# Variants of a minibinder against a DUF3168 domain-containing protein

The target was a DUF3168 domain-containing protein from Alphaproteobacteria.

Target sequence: MTAFAASQLQQAVFSLLKADGALSGRVTGIYDEPPADARPPYVAFGEGQVADASVKDRAGATIRFDVQVWSGEASQMDAKEIMALVDQVLGGSTPPVPGFDVTEIRLQSATVVRQFSESGSLYRGRLSYSARVFKAA

Starting binder sequence: NPNRPPSREYLFSLIGDLMDDSAAAGDRETYFRARRIYKRLRRGEASREELYAEYRALQEAFLAR

Backbone model:
Amino acid sequence: MTAFAASQLQQAVFSLLKADGALSGRVTGIYDEPPADARPPYVAFGEGQVADASVKDRAGATIRFDVQVWSGEASQMDAKEIMALVDQVLGGSTPPVPGFDVTEIRLQSATVVRQFSESGSLYRGRLSYSARVFKAA
Amino acid sequence: NPNRPPSREYLFSLIGDLMDDSAAAGDRETYFRARRIYKRLRRGEASREELYAEYRALQEAFLAR
């Protein structure tokens, strides 16, 4: 139940991000795994976590997943702006996940770090989200 | 995704996140194993394919806890 639910949630999140015009117009791409030649700014997924969160007699899980923002600008402001667009799409949303009831997606943490690269400045944002999923009645 | 390894920068980000997550969870064994993979990747001591496979196995084990 849990691994499949996590995969389906990530696919639903990916679709929601791709469908948003403001975000899609702001980045060169939104990827599950970025290609080696992806050009900043772009969005990618990181790894996810699944933990059992059954409540009473209702089977459920907490799913945590990361969204990354990669930016090549000289300051962290570009990454932060794109992170805000991601959160405007995901924060508080309940994307449809076949076979599961999904709670509102909540932002758990957001950080930005400088990554060094040969092409100059590179920043990486990490947005960590959580949602609970329950098998649909 | 076929079994090709991700780009070097993306792989560093995944391993770094595992280090951060395991440290926050108090899982010292996972932290030090992830840190070793990170160092080996930086030093070129094994192929990206091999190190990615090691990372995935470690991440999967960490998530099962």

All structures and binding outcomes described here were predicted by computation, and none was measured in an experiment.

(1) The edit L63Q, in helix 3 of the binder, ranked higher than the starting design. Leucine had rested against target Q49. Glutamine kept that contact and added a hydrogen bond to the backbone of target G48, while binder Y55 gained one to target E47. An amide probably suited this strand because it could engage polar groups that leucine could not. This design became the baseline.

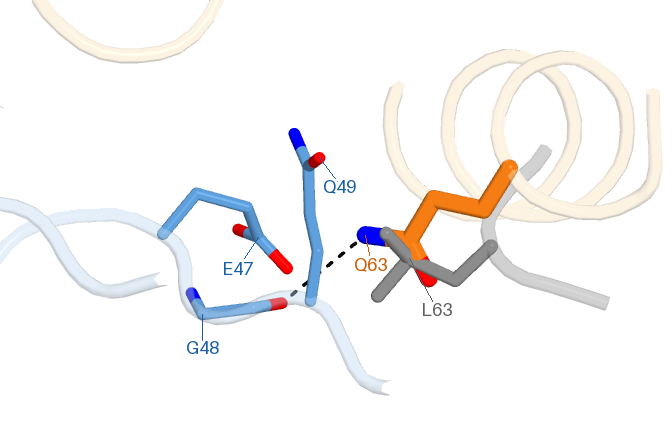
L63Q beside target E47, G48 and Q49, with the old side chain in gray, the new one in orange and target residues in blue. Dashes in these pictures mark polar contacts in a single prediction; the text follows the consensus of the predictions, so the two can differ.

(2) With D17G in helix 1, computed binding went down sharply. Although close to the like-charged target D66, the aspartate had formed salt bridges with target R124 and R126. The glycine design could not be placed reliably on the target. Glycine offers the arginines no charge and may also have loosened the helix. D17 was retained.

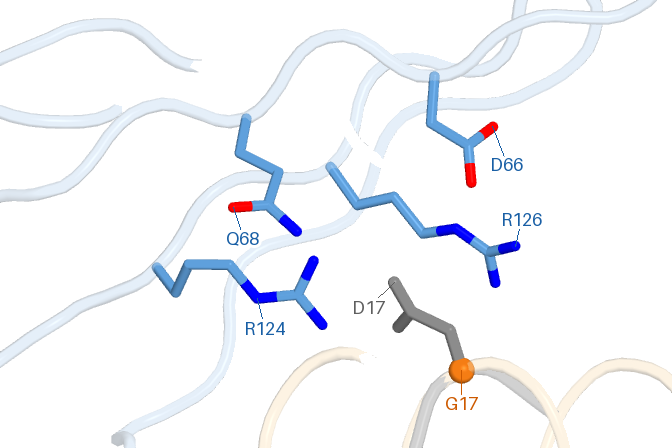
D17G laid onto the baseline pose, with target D66, Q68, R124 and R126.

(3) S7I, in the loop before helix 1, was predicted to be very harmful. Serine had lain against target A36, whereas no dependable complex emerged with isoleucine. A branched hydrophobe may have been too bulky here, and serine is also better suited to capping the start of a helix. The baseline was unchanged.

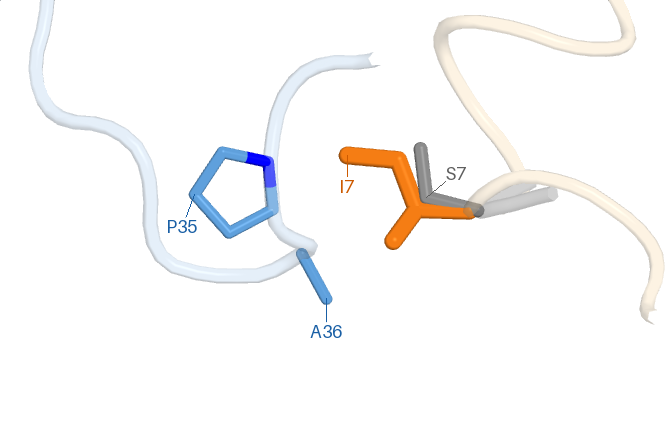
S7I superimposed on the baseline pose, near target P35 and A36.

(4) Y10H, in helix 1, ranked far below the baseline. Tyrosine had packed against target E33, P34 and Q68 and formed a hydrogen bond to the backbone of target F45. With histidine, the binding mode was uncertain. Its smaller ring probably could not fill the same space while also reaching that backbone. The edit was dropped.

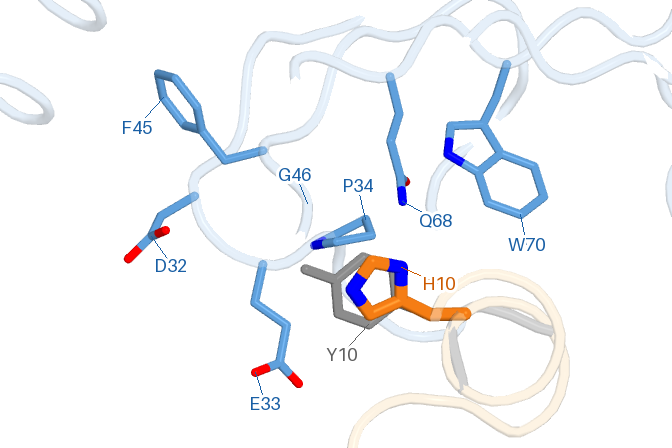
Y10H laid onto the baseline pose, among target E33, P34, F45 and Q68.

(5) L14H, one helical turn further along, caused a large fall in computed binding. In the baseline, leucine covered target G46, a strand position with no side chain. Histidine yielded no credible arrangement of the two proteins, suggesting that a rigid, polar ring fitted this surface less well than an aliphatic group. Leucine stayed.

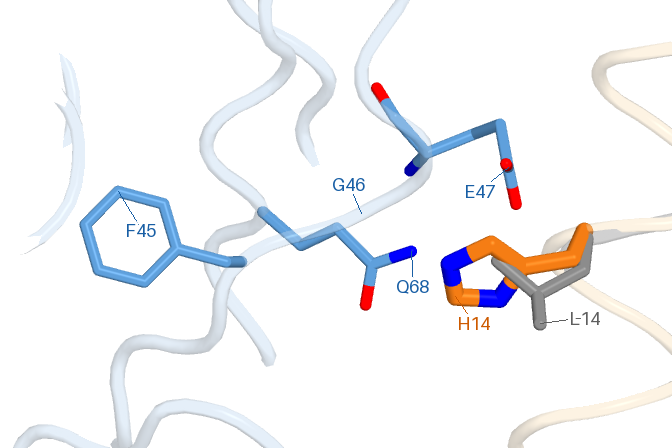
L14H overlaid on the baseline pose, with target F45, G46, E47 and Q68.

(6) The Y10L design ranked much lower than the baseline and was set aside. Its position on the target was unresolved. Leucine is hydrophobic, but lacks both the flat ring and the hydroxyl with which tyrosine could meet target P34 and the F45 backbone. Hydrophobicity alone therefore appeared insufficient at this position.

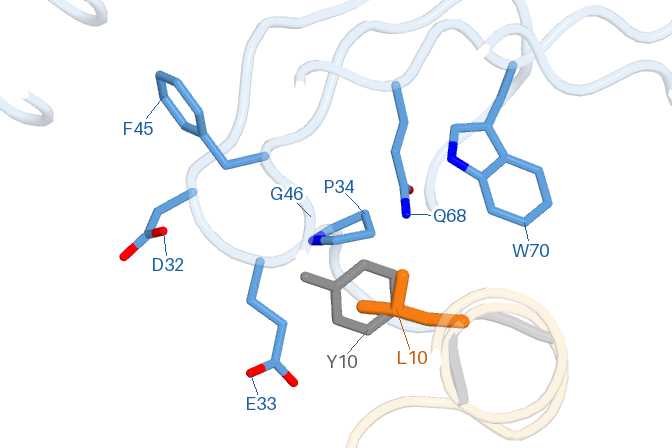
Y10L superimposed on the baseline pose, with target E33, P34, F45 and Q68.

(7) Y10R was predicted to do severe harm, and no trustworthy complex was obtained. Arginine is long, donates hydrogen bonds and could in principle pair with target E33. Those properties apparently did not replace the shape of the tyrosine ring against target P34 and Q68. The baseline kept Y10.

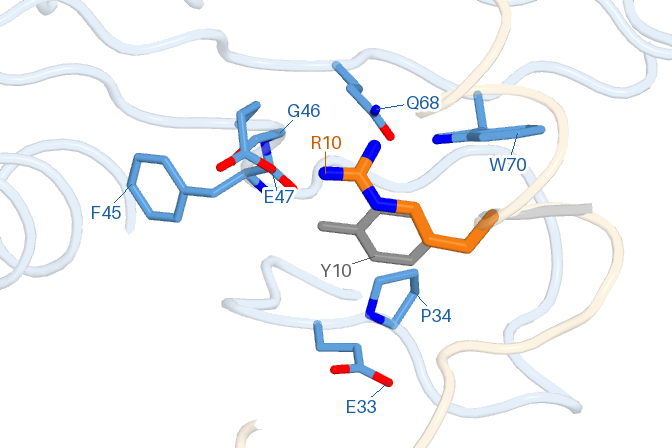
Y10R laid onto the baseline pose, near target E33, P34, F45, E47 and Q68.

(8) Computed binding dropped steeply with Q59E in helix 3. The neutral glutamine had leaned on target E47, while the glutamate design had no well-defined bound position. Because the two side chains are nearly the same shape, repulsion from E47 was the likeliest explanation. The edit was not carried forward.

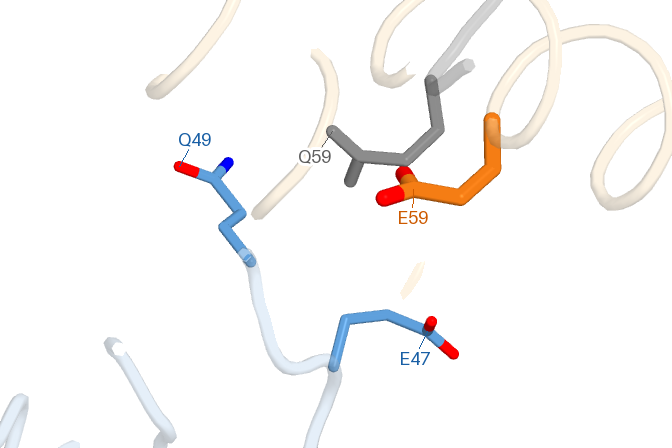
Q59E with target E47 and Q49.

(9) E9I, in helix 1, ranked far lower and was discarded. In the baseline, glutamate only grazed target W70, Q115, F116, S117, E118 and L122, yet the isoleucine design could not be positioned with any certainty. Such light contacts did not explain the size of the loss.

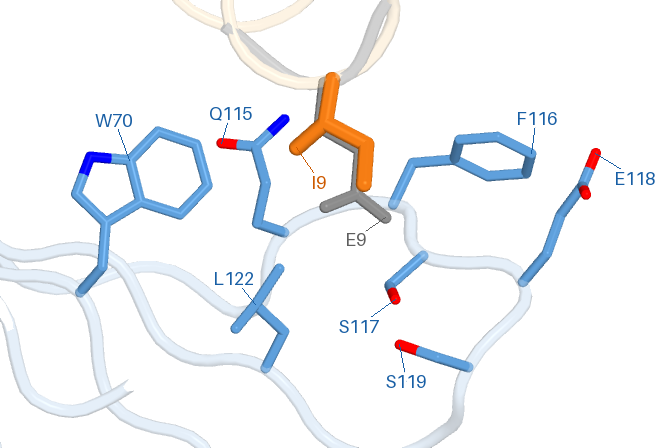
E9I overlaid on the baseline pose, with target W70, Q115 to S119 and L122.

(10) L14Q was strongly harmful in the prediction. Where leucine had packed over target G46, glutamine left the interface undetermined. Since a flexible polar side chain also fared badly after the rigid histidine, the nonpolar character of leucine seemed to matter. L14 remained in the baseline.

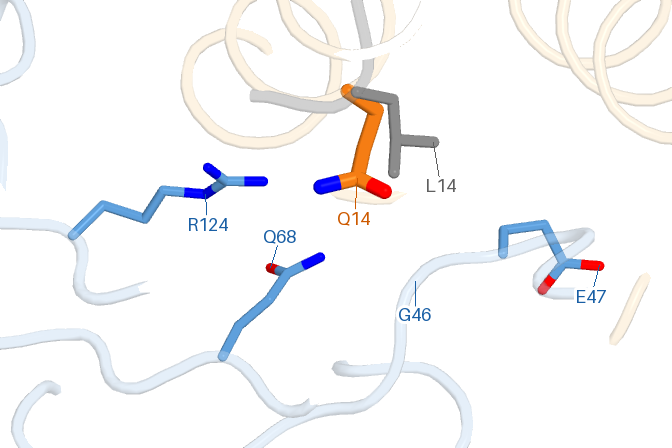
L14Q beside target G46, E47, Q68 and R124.

(11) Y10N sent computed binding far down, with no reliable binding mode. Asparagine can form hydrogen bonds, but was probably too short to reach the target F45 backbone or to cover target E33, P34 and Q68 as tyrosine had. The edit was not kept.

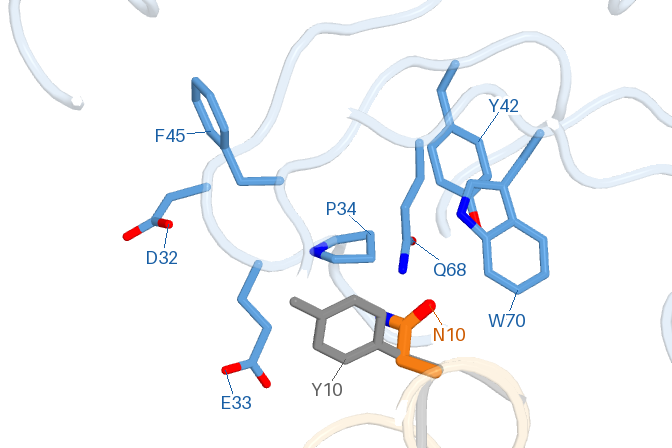
Y10N laid onto the baseline pose, with target E33, P34, Y42, F45 and Q68.

(12) S13F, in helix 1, ranked lower than the baseline. Serine had formed a hydrogen bond to target Q68 while tucked against target W70 and R124. The edited binder was modelled in a different pose, with phenylalanine against target K80, A110 and T111. The original site probably had no room for the ring, and serine was retained.

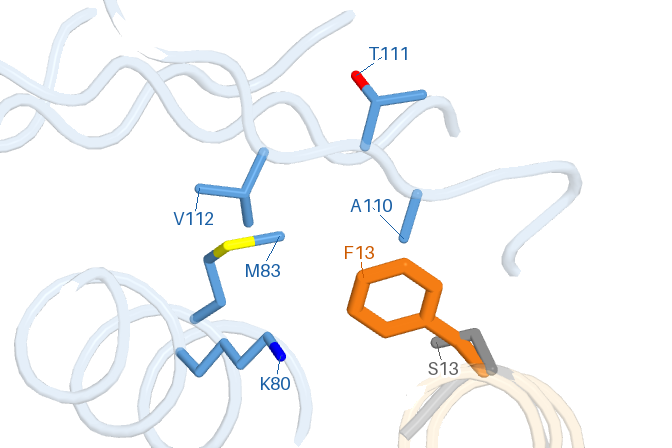
S13F with the old binder laid onto the new pose, near target K80, M83, A110, T111 and V112.

(13) Y55H, in helix 3, was predicted to be harmless, ranking about level with the baseline. Histidine preserved the hydrogen bond that tyrosine had made to target E47, and binder L14 also came into contact with E47. Either ring thus seemed an adequate partner for the carboxylate. With no clear gain, the baseline kept Y55.

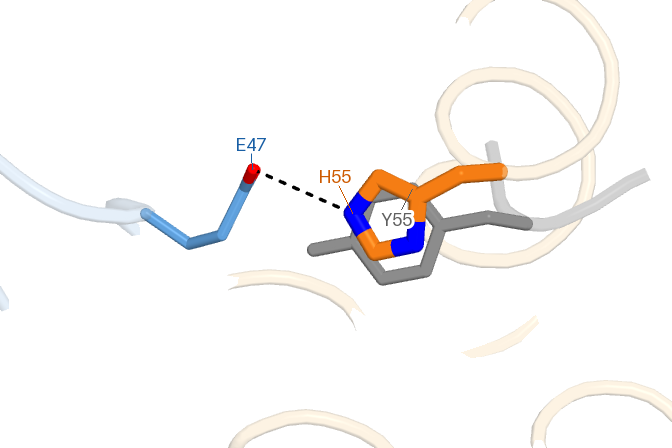
Y55H beside target E47.

(14) With S13N, the design ranked far lower and lacked a convincing placement. Asparagine is polar like serine, but larger. Together with the phenylalanine result, this suggested that the space against target Q68, W70 and R124 accommodated only a small side chain. S13 stayed.

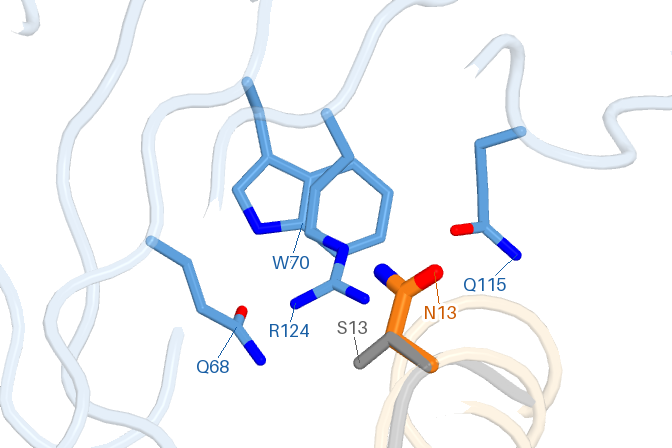
S13N superimposed on the baseline pose, among target Q68, W70, Q115 and R124.

(15) Computed binding went up with Q59R. Like glutamine, arginine packed against target E47, although it also came near the positive target R126. No salt bridge was seen for it, but general attraction to E47 would fit the order at this position: positive ahead of neutral, and negative far behind. The design carrying L63Q and Q59R became the baseline.

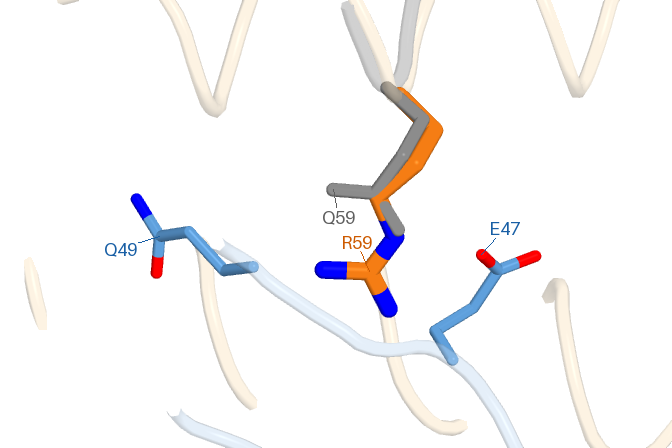
Q59R with target E47 and Q49.

(16) E9S was predicted to be highly harmful to the new baseline. Here glutamate rested on target W70 and S117, whereas the serine design gave no dependable complex. Serine may have been too short to maintain those contacts and, like isoleucine, it removed the negative charge. E9 was kept.

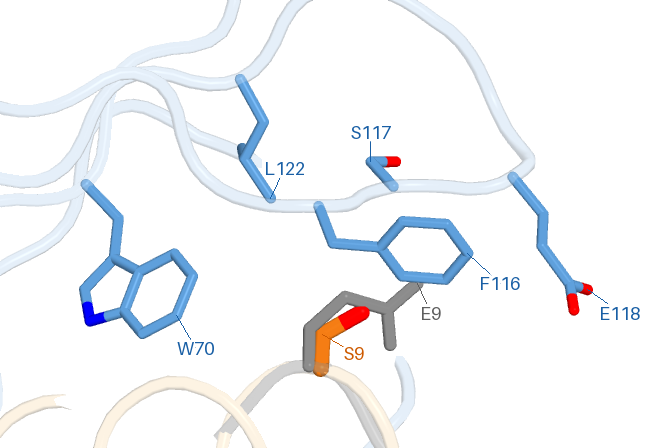
E9S laid onto the baseline pose, with target W70, F116, S117, E118 and L122.

(17) F12L, in helix 1, ranked higher than the baseline. Phenylalanine had packed against target F116, while leucine only brushed target Q115, and binder E9 lost its packing on target W70. These reduced contacts did not account for the gain, although a smaller side chain may have let the helix settle more easily. F12L joined L63Q and Q59R in the baseline.

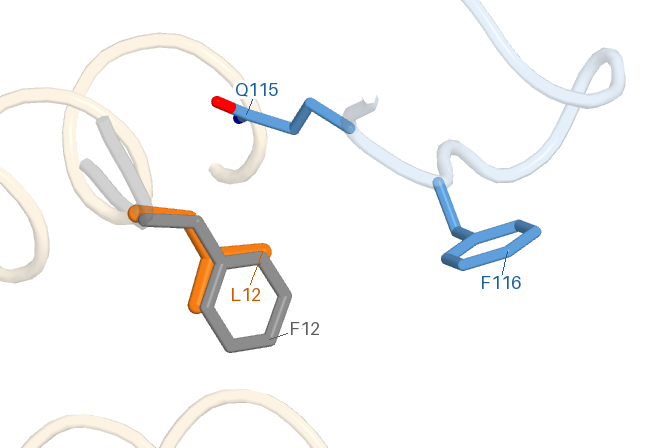
F12L beside target Q115 and F116.

(18) E9S, now combined with the baseline's L12, lowered computed binding greatly. Binder E9 had touched target S117 and made a backbone hydrogen bond to target Q115; with serine, the bound arrangement was uncertain. Because packing on target W70 was already absent, its loss could not be the whole explanation, and glutamate's length or charge may have mattered more. The edit was rejected.

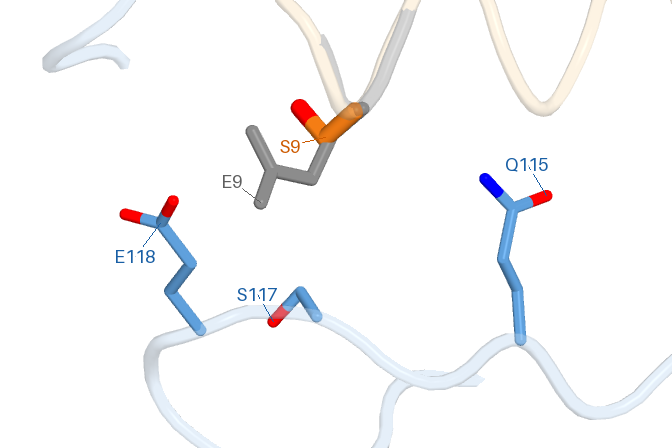
E9S overlaid on the baseline pose, near target Q115, S117 and E118.

(19) Y10L ranked far below the updated baseline and produced no reliable complex. Tyrosine had still held its contacts with target E33, P34 and Q68 and its hydrogen bond to the target F45 backbone. The gains at binder positions 12 and 59 apparently could not compensate for its removal, so the baseline stood.

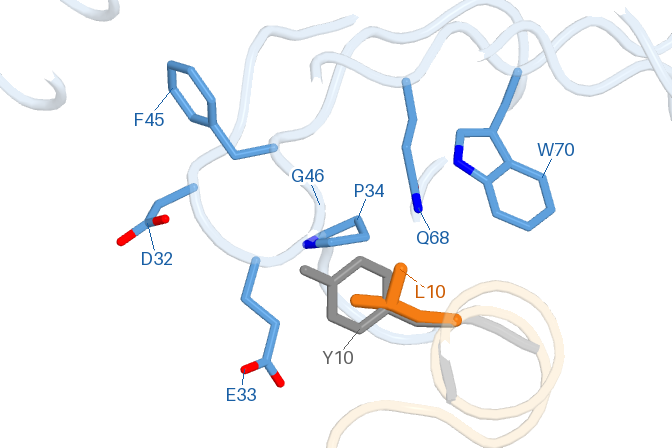
Y10L laid onto the baseline pose, with target E33, P34, F45, Q68 and W70.

The best design overall carried F12L, Q59R and L63Q. It ranked far higher than the starting design, and its interface was predicted with confidence.

Final binder sequence: NPNRPPSREYLLSLIGDLMDDSAAAGDRETYFRARRIYKRLRRGEASREELYAEYRALREAFQAR

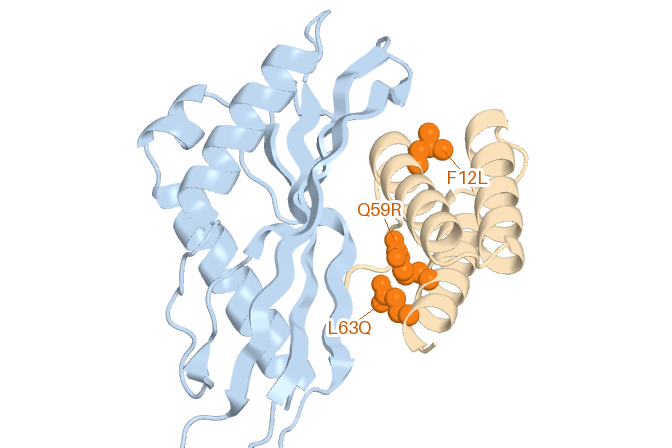
The whole final complex, with the target in pale blue, the binder in pale orange and the side chains that differ from the start as orange spheres.

Taken together, the predictions favored a binder that laid helix 1 against the target's strands and neighboring loops. On the binder, they called for tyrosine at position 10, combining ring packing with a hydrogen bond to the target F45 backbone; a small serine at 13, bonded to target Q68; a nonpolar leucine at 14, over target G46; and aspartate at 17, paired with target R124 and R126. Binder D21 also paired with R126 but was never varied. Serine at 7 and glutamate at 9 were preferred, as was leucine over phenylalanine at 12, for reasons the contacts left unclear.

In helix 3, the predictions favored polar and positive side chains facing target E47 to Q49: tyrosine or histidine at 55, arginine at 59 and glutamine at 63. The unedited binder R56 added a salt bridge to E47 in the final model. Changes to avoid, on this computed evidence, were a negative charge at 59, larger residues at 13, polar residues at 14, glycine at 17, isoleucine at 7, and any of the tested replacements for E9 or Y10.